Shaping a minibinder against a glutaredoxin family protein

The target, a glutaredoxin family protein from Methylobacteriaceae: MQIRIFGQPDCVWCARAKALCETRAYDHSYTDLTQDSAARAALVERLGADKFPVPQIFVGDRLVGGFTQLALADNSGELQQMIGGE

The starting design, a 94-residue minibinder: GSSLSDEELERRLAEVAERSRNDLEVLYRFFEENPDFAEQLYRLFKARVERGEFGPWARADVALHDRFSKQIPEEEAAEDLAYGAVLAAQYMRQ

Structure prediction before any mutation:
């Protein structure tokens, strides 16, 4: 399972999420929502909301949340389990 | 006063960790509500990391946290301090 980060430029928490993945050598992708209107529309539909904070982070199709949720999952070992398929 | 000794910080961490059953989300909420304690705990943790007590992952965590704390706006400071304290708790509550 890959970590998928949806964020925007000048977002400190988005940069933190990406840096965490880089530091841990986790496979991840980063999508800039200001440059990808289709991705933004898909998130609006998935979250059921026109406005939402960034970053929005998934492991595969499972919503993790923002940076804090990613970091807590990493620290608890849950993130490694999600990546490994449960 | 407002400053706790290293021993007092560690004792209080142990009490909170026991009460929360080491649930990191519960700890995060506690630290968010107690930013002075969170900040002091992180400073203690960082000093211990600098002495080499926890290994390279802890050093990387401190470096990452410190790098981004400089960029956090004041209205998000409590969240940042709480995350720093969770890092500390992760390594110190063994």
């Amino acid at each position: 399972m890959q970590i998928r980060i949806f964020g925007q430029p000048d977002c400190v928490w988005c940069a933190r999420a990406k840096a965490l993945c880089e530091t841990r050598a986790y496979d991840h992708s980063y999508t800039d929502l200001t440059q990808d209107s289709a991705a933004r529309a898909a998130l609006v539909e998935r979250l059921g909301a026109d406005k939402f904070p960034v970053p929005q982070i998934f492991v595969g199709d499972r919503l993790v949340g923002g940076f804090t949720q990613l970091a807590l999952a990493d620290n608890s070992g849950e993130l490694q389990q999600m990546i490994g398929g449960e | 006063g407002s400053s706790l000794s290293d021993e007092e910080l560690e004792r209080r961490l142990a009490e909170v960790a026991e009460r929360s059953r080491n649930d990191l989300e519960v700890l995060y909420r506690f630290f968010e509500e107690n930013p002075d304690f969170a900040e002091q705990l992180y400073r203690l943790f960082k000093a211990r990391v600098e002495r080499g007590e926890f290994g390279p992952w802890a050093r990387a965590d401190v470096a990452l946290h410190d790098r981004f704390s400089k960029q956090i706006p004041e209205e998000e400071a409590a969240e940042d301090l709480a995350y720093g304290a969770v890092l500390a708790a992760q390594y110190m509550r063994q």

The site lay on target helices, with hydrophobic residues such as V12, W13, A19, L20, F67 and L72 alongside the positively charged R16 and R24 and the polar T68 and N75. The binder faced it with helices 2, 4 and 5 and the loop after helix 4. Structures and outcomes alike were computed, with each effect judged by comparing predicted complexes, and nothing was measured. Each step changed the best design so far and was compared with it.

The first step, E25V/E76R, ranked worse. Binder E25, on helix 2, had only grazed target L72, while E76, on helix 5, had hydrogen bonded to target W13. The variant had no reliable pose. Arginine cannot accept a hydrogen bond from tryptophan's ring NH as glutamate can, which may have mattered, though either substitution could have been responsible.

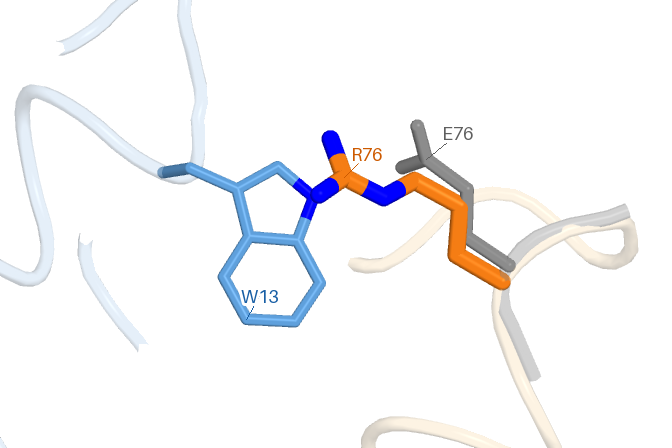
E76R beside target W13, with the old side chain in gray, the new one in orange and target residues in blue. Only one of the repeated predictions is pictured each time, with dashes for its possible hydrogen bonds; the text counts only contacts that most of the models share.

H65W/F68M, both on helix 4, came out behind in the prediction. Binder H65 had hydrogen bonded to target R16, and F68 had rested against target V12, A15, R16 and A19. The pair replaced a small polar ring with a bulky one and a flat aromatic with a flexible chain. The binder could no longer be placed with confidence, so the separate effects were unknown.

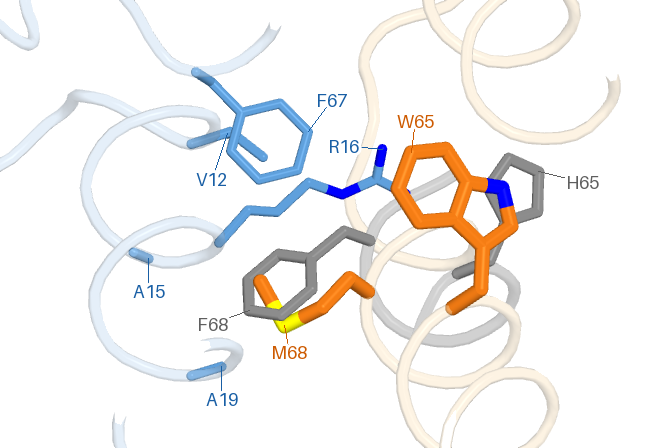
H65W and F68M with target V12, A15, R16, A19 and F67.

I72L/V86T was predicted to be harmless but brought no gain, and was not kept. In the binder's loop, leucine covered target V12 and W13 as isoleucine had. On helix 5, threonine retained valine's faint touch on target L72 and lost the one on N75. Both substitutions roughly preserved size, which probably explained the tolerance.

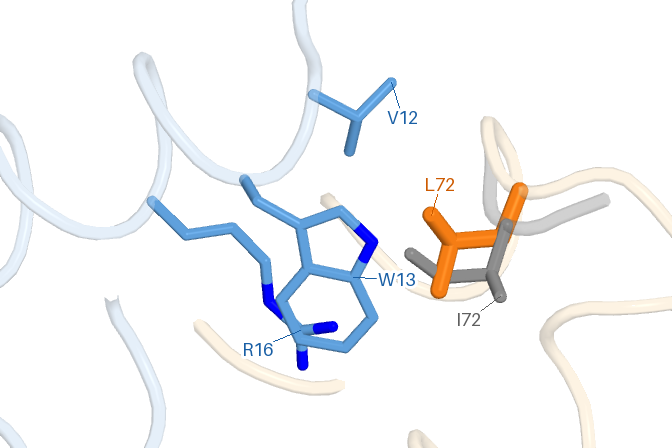
I72L with target V12, W13 and R16.

The step F68Y/Q90E was computed to be unfavorable, and it left the pose uncertain. Tyrosine added a hydroxyl to the binder ring lying on the largely nonpolar patch around target A15 and A19. On helix 5, Q90 had touched target N75 and hydrogen bonded to its backbone, and glutamate lacks glutamine's donor group. Either change was a plausible cause.

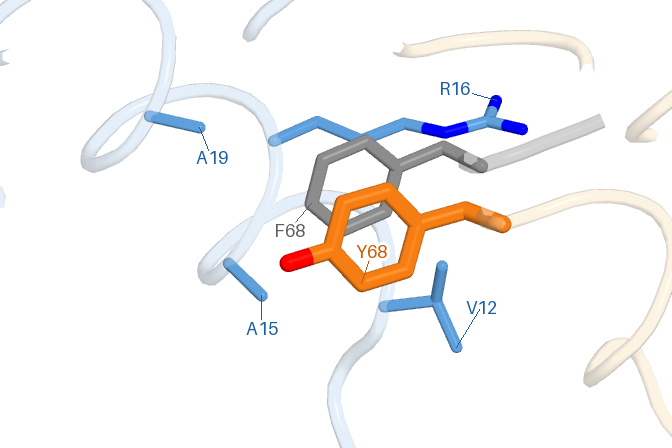
F68Y with target V12, A15, R16 and A19.

With H65Q/D80N, the ranking stayed about level, and the starting design remained in place. Binder Q65 hydrogen bonded to target R16 as histidine had. On helix 5, the salt bridge from D80 to that arginine became a hydrogen bond from N80, and elsewhere binder Y28 lost contact with target T68. Neutral hydrogen bonding partners apparently served R16 adequately.

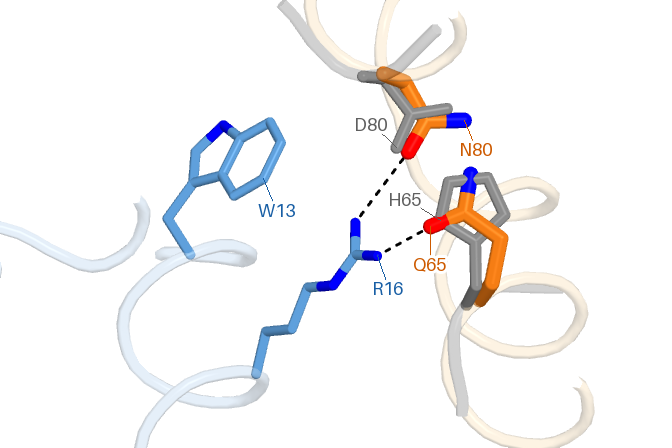
H65Q and D80N with target W13 and R16.

L24K/Y28L, both on helix 2, ranked far better and became the best design so far. Binder L24 had lain against target L72, N75 and S76, whereas lysine kept only L72, which its hydrocarbon stem could suit. Leucine at 28 touched target T68 as tyrosine had. Elsewhere, binder Y91 gained a hydrogen bond to target N75, and binder D61 came near the like-charged target D74. These shifts suggested that the binder had settled differently, but they did not fully explain so large a gain or show which substitution produced it.

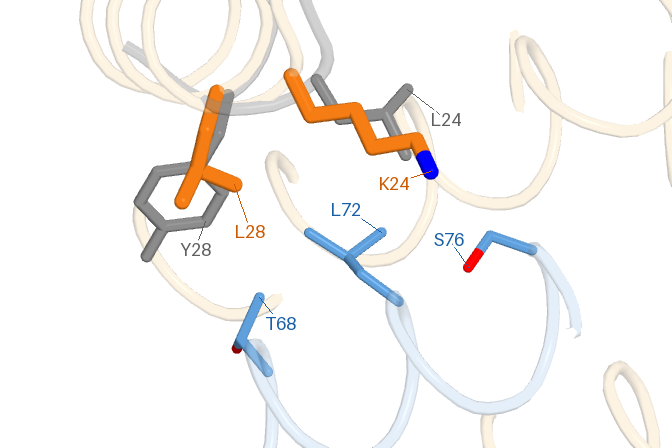
L24K and Y28L with target T68, L72 and S76, the old binder laid onto the new pose.

F68D/Q90M was predicted to destabilize the complex severely, and no dependable pose emerged. Binder Q90 had been resting against target N75, and methionine removed its polar end. Aspartate put a short, charged group where F68 had covered target V12, A15, R16 and A19. Burying charge on such a surface is usually costly, making F68D the likelier cause, although it was not isolated.

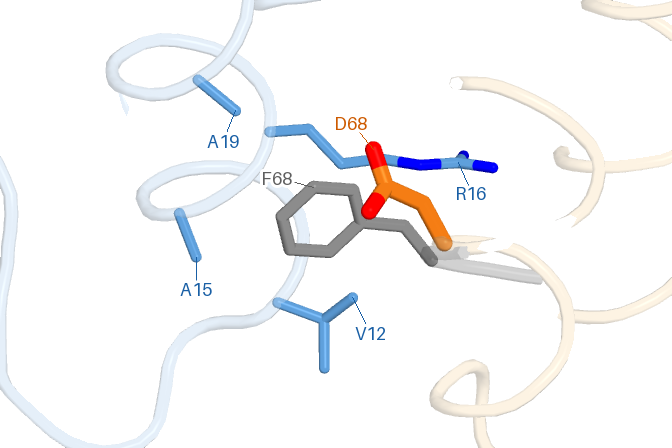
F68D with target V12, A15, R16 and A19.

Q71K, at the end of helix 4, made little difference to the prediction and was set aside. Lysine leaned on target V12 just as glutamine had. The contact probably used the carbon stem that both side chains share, leaving the tip free to vary.

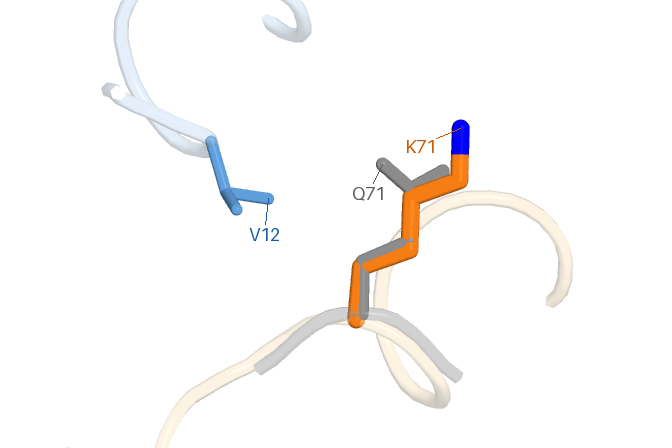
Q71K beside target V12.

The helix 4 pair D61Y/S69D came out far behind, with no trustworthy placement of the binder. Binder D61 had formed a salt bridge with target R24 despite sitting near target D74, while S69 had only brushed target R16. Tyrosine removed the charge and added bulk, so losing the salt bridge was a reasonable explanation, but a role for S69D could not be excluded.

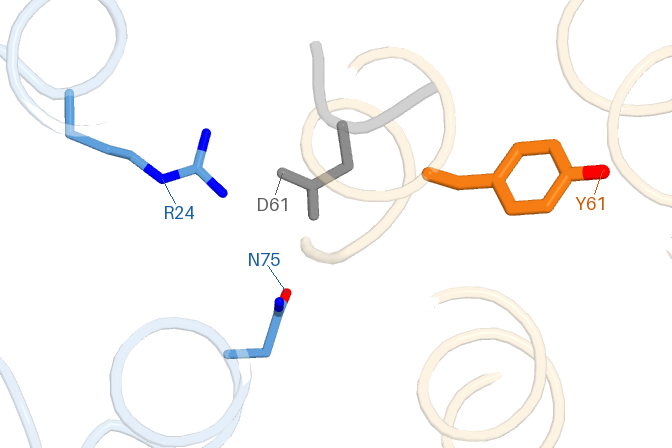
D61Y with target R24 and N75, the variant laid onto the earlier design's pose.

L64W was computed to be strongly unfavorable. From helix 4, binder L64 had fitted against target A19 and L20, and with tryptophan there the pose became unreliable. Both residues are hydrophobic, so the likely problem was shape: the large, rigid indole may not have fitted the space that leucine occupied.

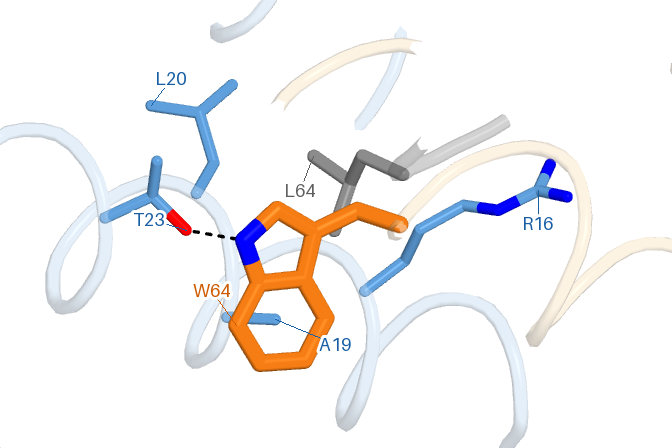
L64W with target R16, A19, L20 and T23.

D80S also ranked far worse. The salt bridge from binder D80 to target R16 disappeared, and serine scarcely reached target W13 or R16. A new hydrogen bond from binder E25 to target Q69 and a contact from binder Y83 to R16 did not compensate. Since asparagine had been tolerated here in an earlier pair, the position seemed to need enough reach to bond with R16 more than it needed a charge.

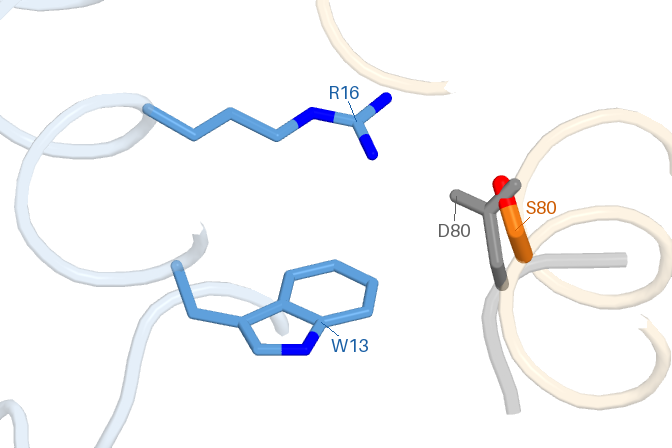
D80S with target W13 and R16.

W57G/Q90E was predicted to be harmful. On helix 4, binder W57 had lain against target R24, while glycine made no lasting contact. E90 only skimmed target L72 and N75, and binder L64 lost its contact with target A19. Glycine may have loosened the helix, but Q90E had now appeared in two unfavorable pairs and was equally suspect.

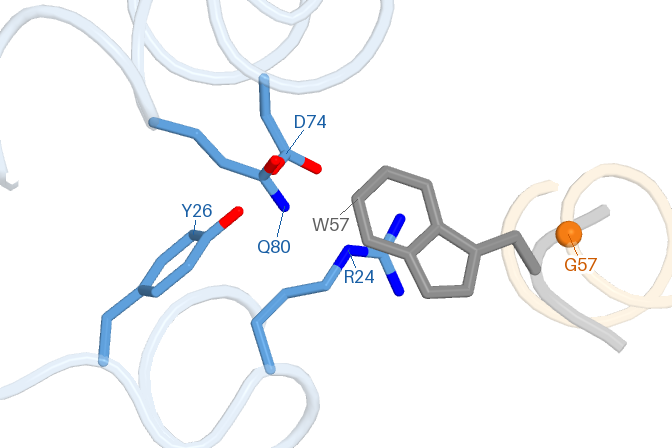
W57G with target R24, Y26, D74 and Q80.

For I72L/Y83R, the prediction fell far behind and gave no settled pose. Binder Y83, on helix 5, had set its ring against target F67 and A71, a nonpolar surface poorly suited to arginine's charge. Leucine at 72 had earlier preserved the contacts with target V12 and W13, so Y83R was the more probable cause, though that comparison involved a different background.

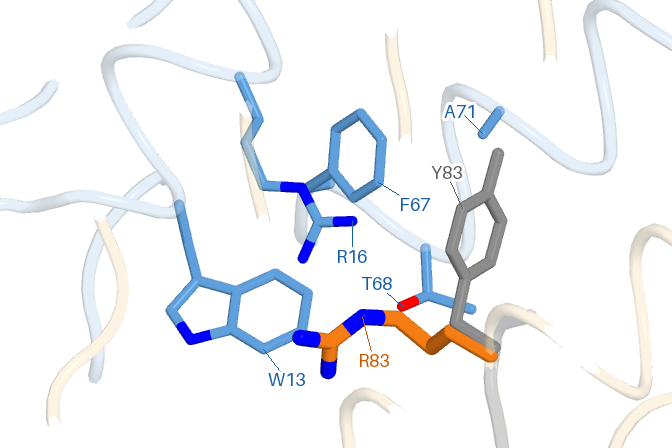
Y83R with target W13, R16, F67, T68 and A71, the variant laid onto the earlier design's pose.

F68D/E76A was predicted to be very harmful, and the binder's position was again unresolved. The pair removed both the aromatic cover over the patch around target A15 and A19 and the group that hydrogen bonded to target W13. Every variant lacking binder F68 had lost its pose, which pointed to that ring, although each had carried a second substitution.

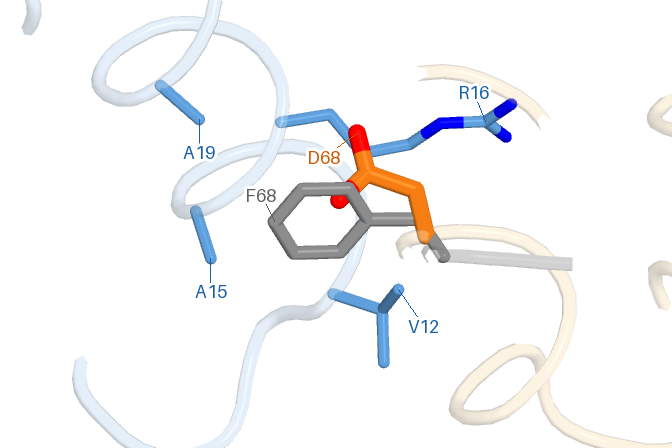
F68D with target V12, A15, R16 and A19, the variant laid onto the earlier design's pose.

L28R/Y91A ranked worse. Binder L28 had sat against target T68, whereas arginine made only glancing contact with T68 and L72. Alanine on helix 5 could not replace the hydrogen bond from binder Y91 to target N75. Each position lost an interaction, so either or both could have contributed.

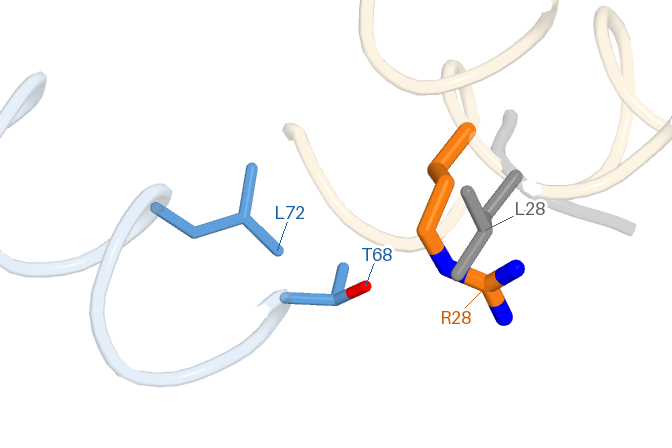
L28R with target T68 and L72.

E76D was computed to be roughly neutral and was not carried forward. The shorter binder side chain still hydrogen bonded to target W13 and also pressed against it. The carboxylate, an acceptor suited to the indole NH, apparently mattered more than the length of its stem.

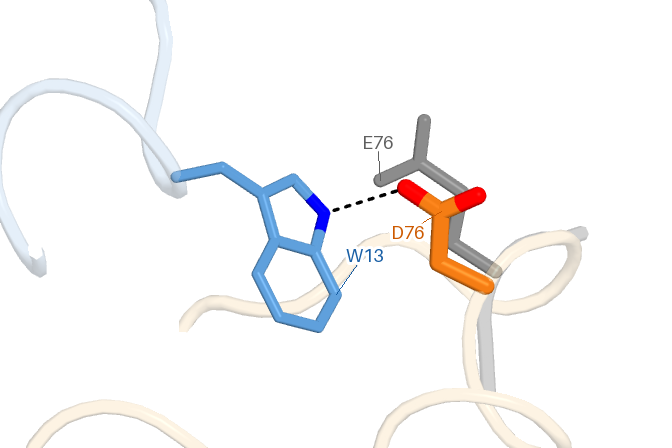
E76D beside target W13.

V86A came out ahead in the prediction and became the best design so far. Binder V86 had hardly met target L72, yet the smaller alanine sat against it. Binder L28 also gained contact with L72, Y83 reached target T68, and K24 traded its L72 contact for a salt bridge with target E78. Trimming the side chain probably let helix 5 approach more closely, which the valine-sized threonine tried earlier would not have allowed. Alanine also favors helices more than either of those branched residues.

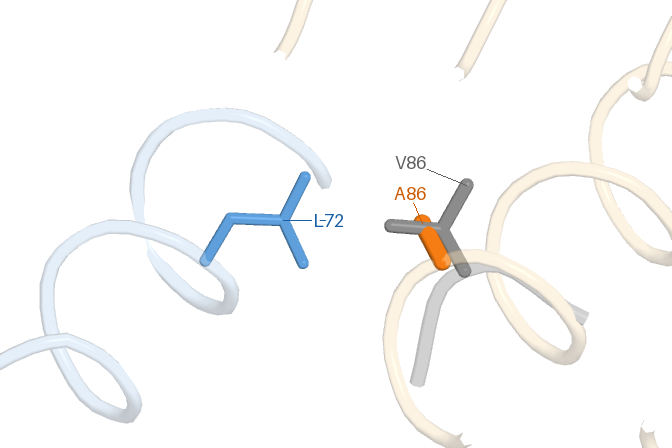
V86A beside target L72.

W57T/G84A was predicted to stabilize the complex and was kept. Threonine only brushed target R24, so the tryptophan's contact appeared dispensable. Position 84, on helix 5, had no lasting target contact before or after, but alanine may have steadied that helix. Elsewhere, binder K24 regained target L72, E25 hydrogen bonded to target Q69, and L87 met target N75. Binder D61 was no longer close to target D74, and Q90 lost its packing against N75. Neither substitution could be credited alone.

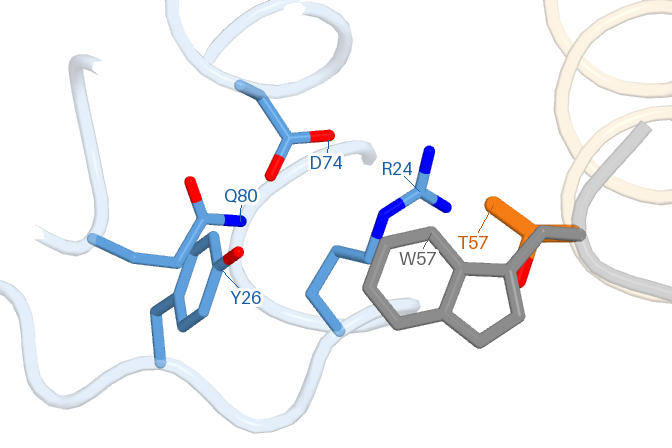
W57T with target R24, Y26, D74 and Q80.

The best design overall carried L24K/Y28L/W57T/G84A/V86A. It ranked far better than the starting design and had a confidently predicted interface.

Its sequence: GSSLSDEELERRLAEVAERSRNDKEVLLRFFEENPDFAEQLYRLFKARVERGEFGPTARADVALHDRFSKQIPEEEAAEDLAYAAALAAQYMRQ

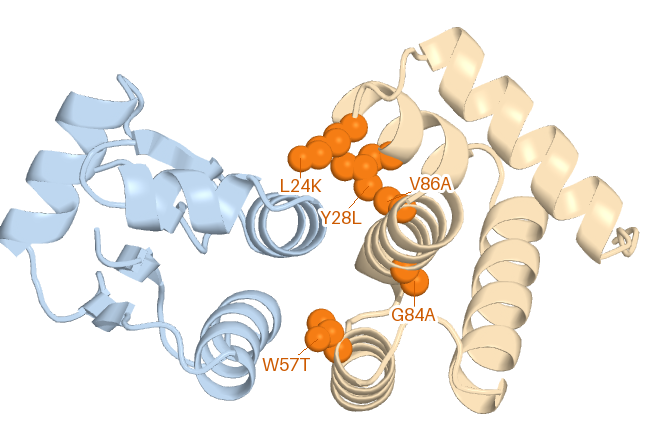
The whole final complex, with the target in pale blue, the binder in pale orange and the side chains that differ from the start as orange spheres.

For this target, the predictions favored a closely fitted hydrophobic center. That meant binder leucine at 64 against target L20, phenylalanine at 68 over target A15, R16 and A19, isoleucine or leucine at 72 against target V12 and W13, and tyrosine at 83 against target F67, T68, A71 and L72. Around target L72, they favored a small alanine at binder position 86, together with lysine at 24 and leucine at 28, the lysine also pairing with target E78.

At the polar contacts, the predictions favored binder aspartate at 61 for target R24, glutamate or aspartate at 76 for target W13, and a side chain at 80 able to bond with target R16, with aspartate retained and asparagine apparently tolerated. In the final model, binder E25 hydrogen bonded to target Q69, and binder Q90, Y91 and Q94 did so to target N75. Position 71 tolerated lysine, and 57 did not need a large ring.

The clearest things to avoid, each disfavored as a single substitution, were tryptophan at binder position 64 and serine at 80. On the weaker evidence of paired substitutions, the predictions also argued against replacing binder F68, putting charge at 83, removing the acids at 61 or 76, and placing glutamate at 90.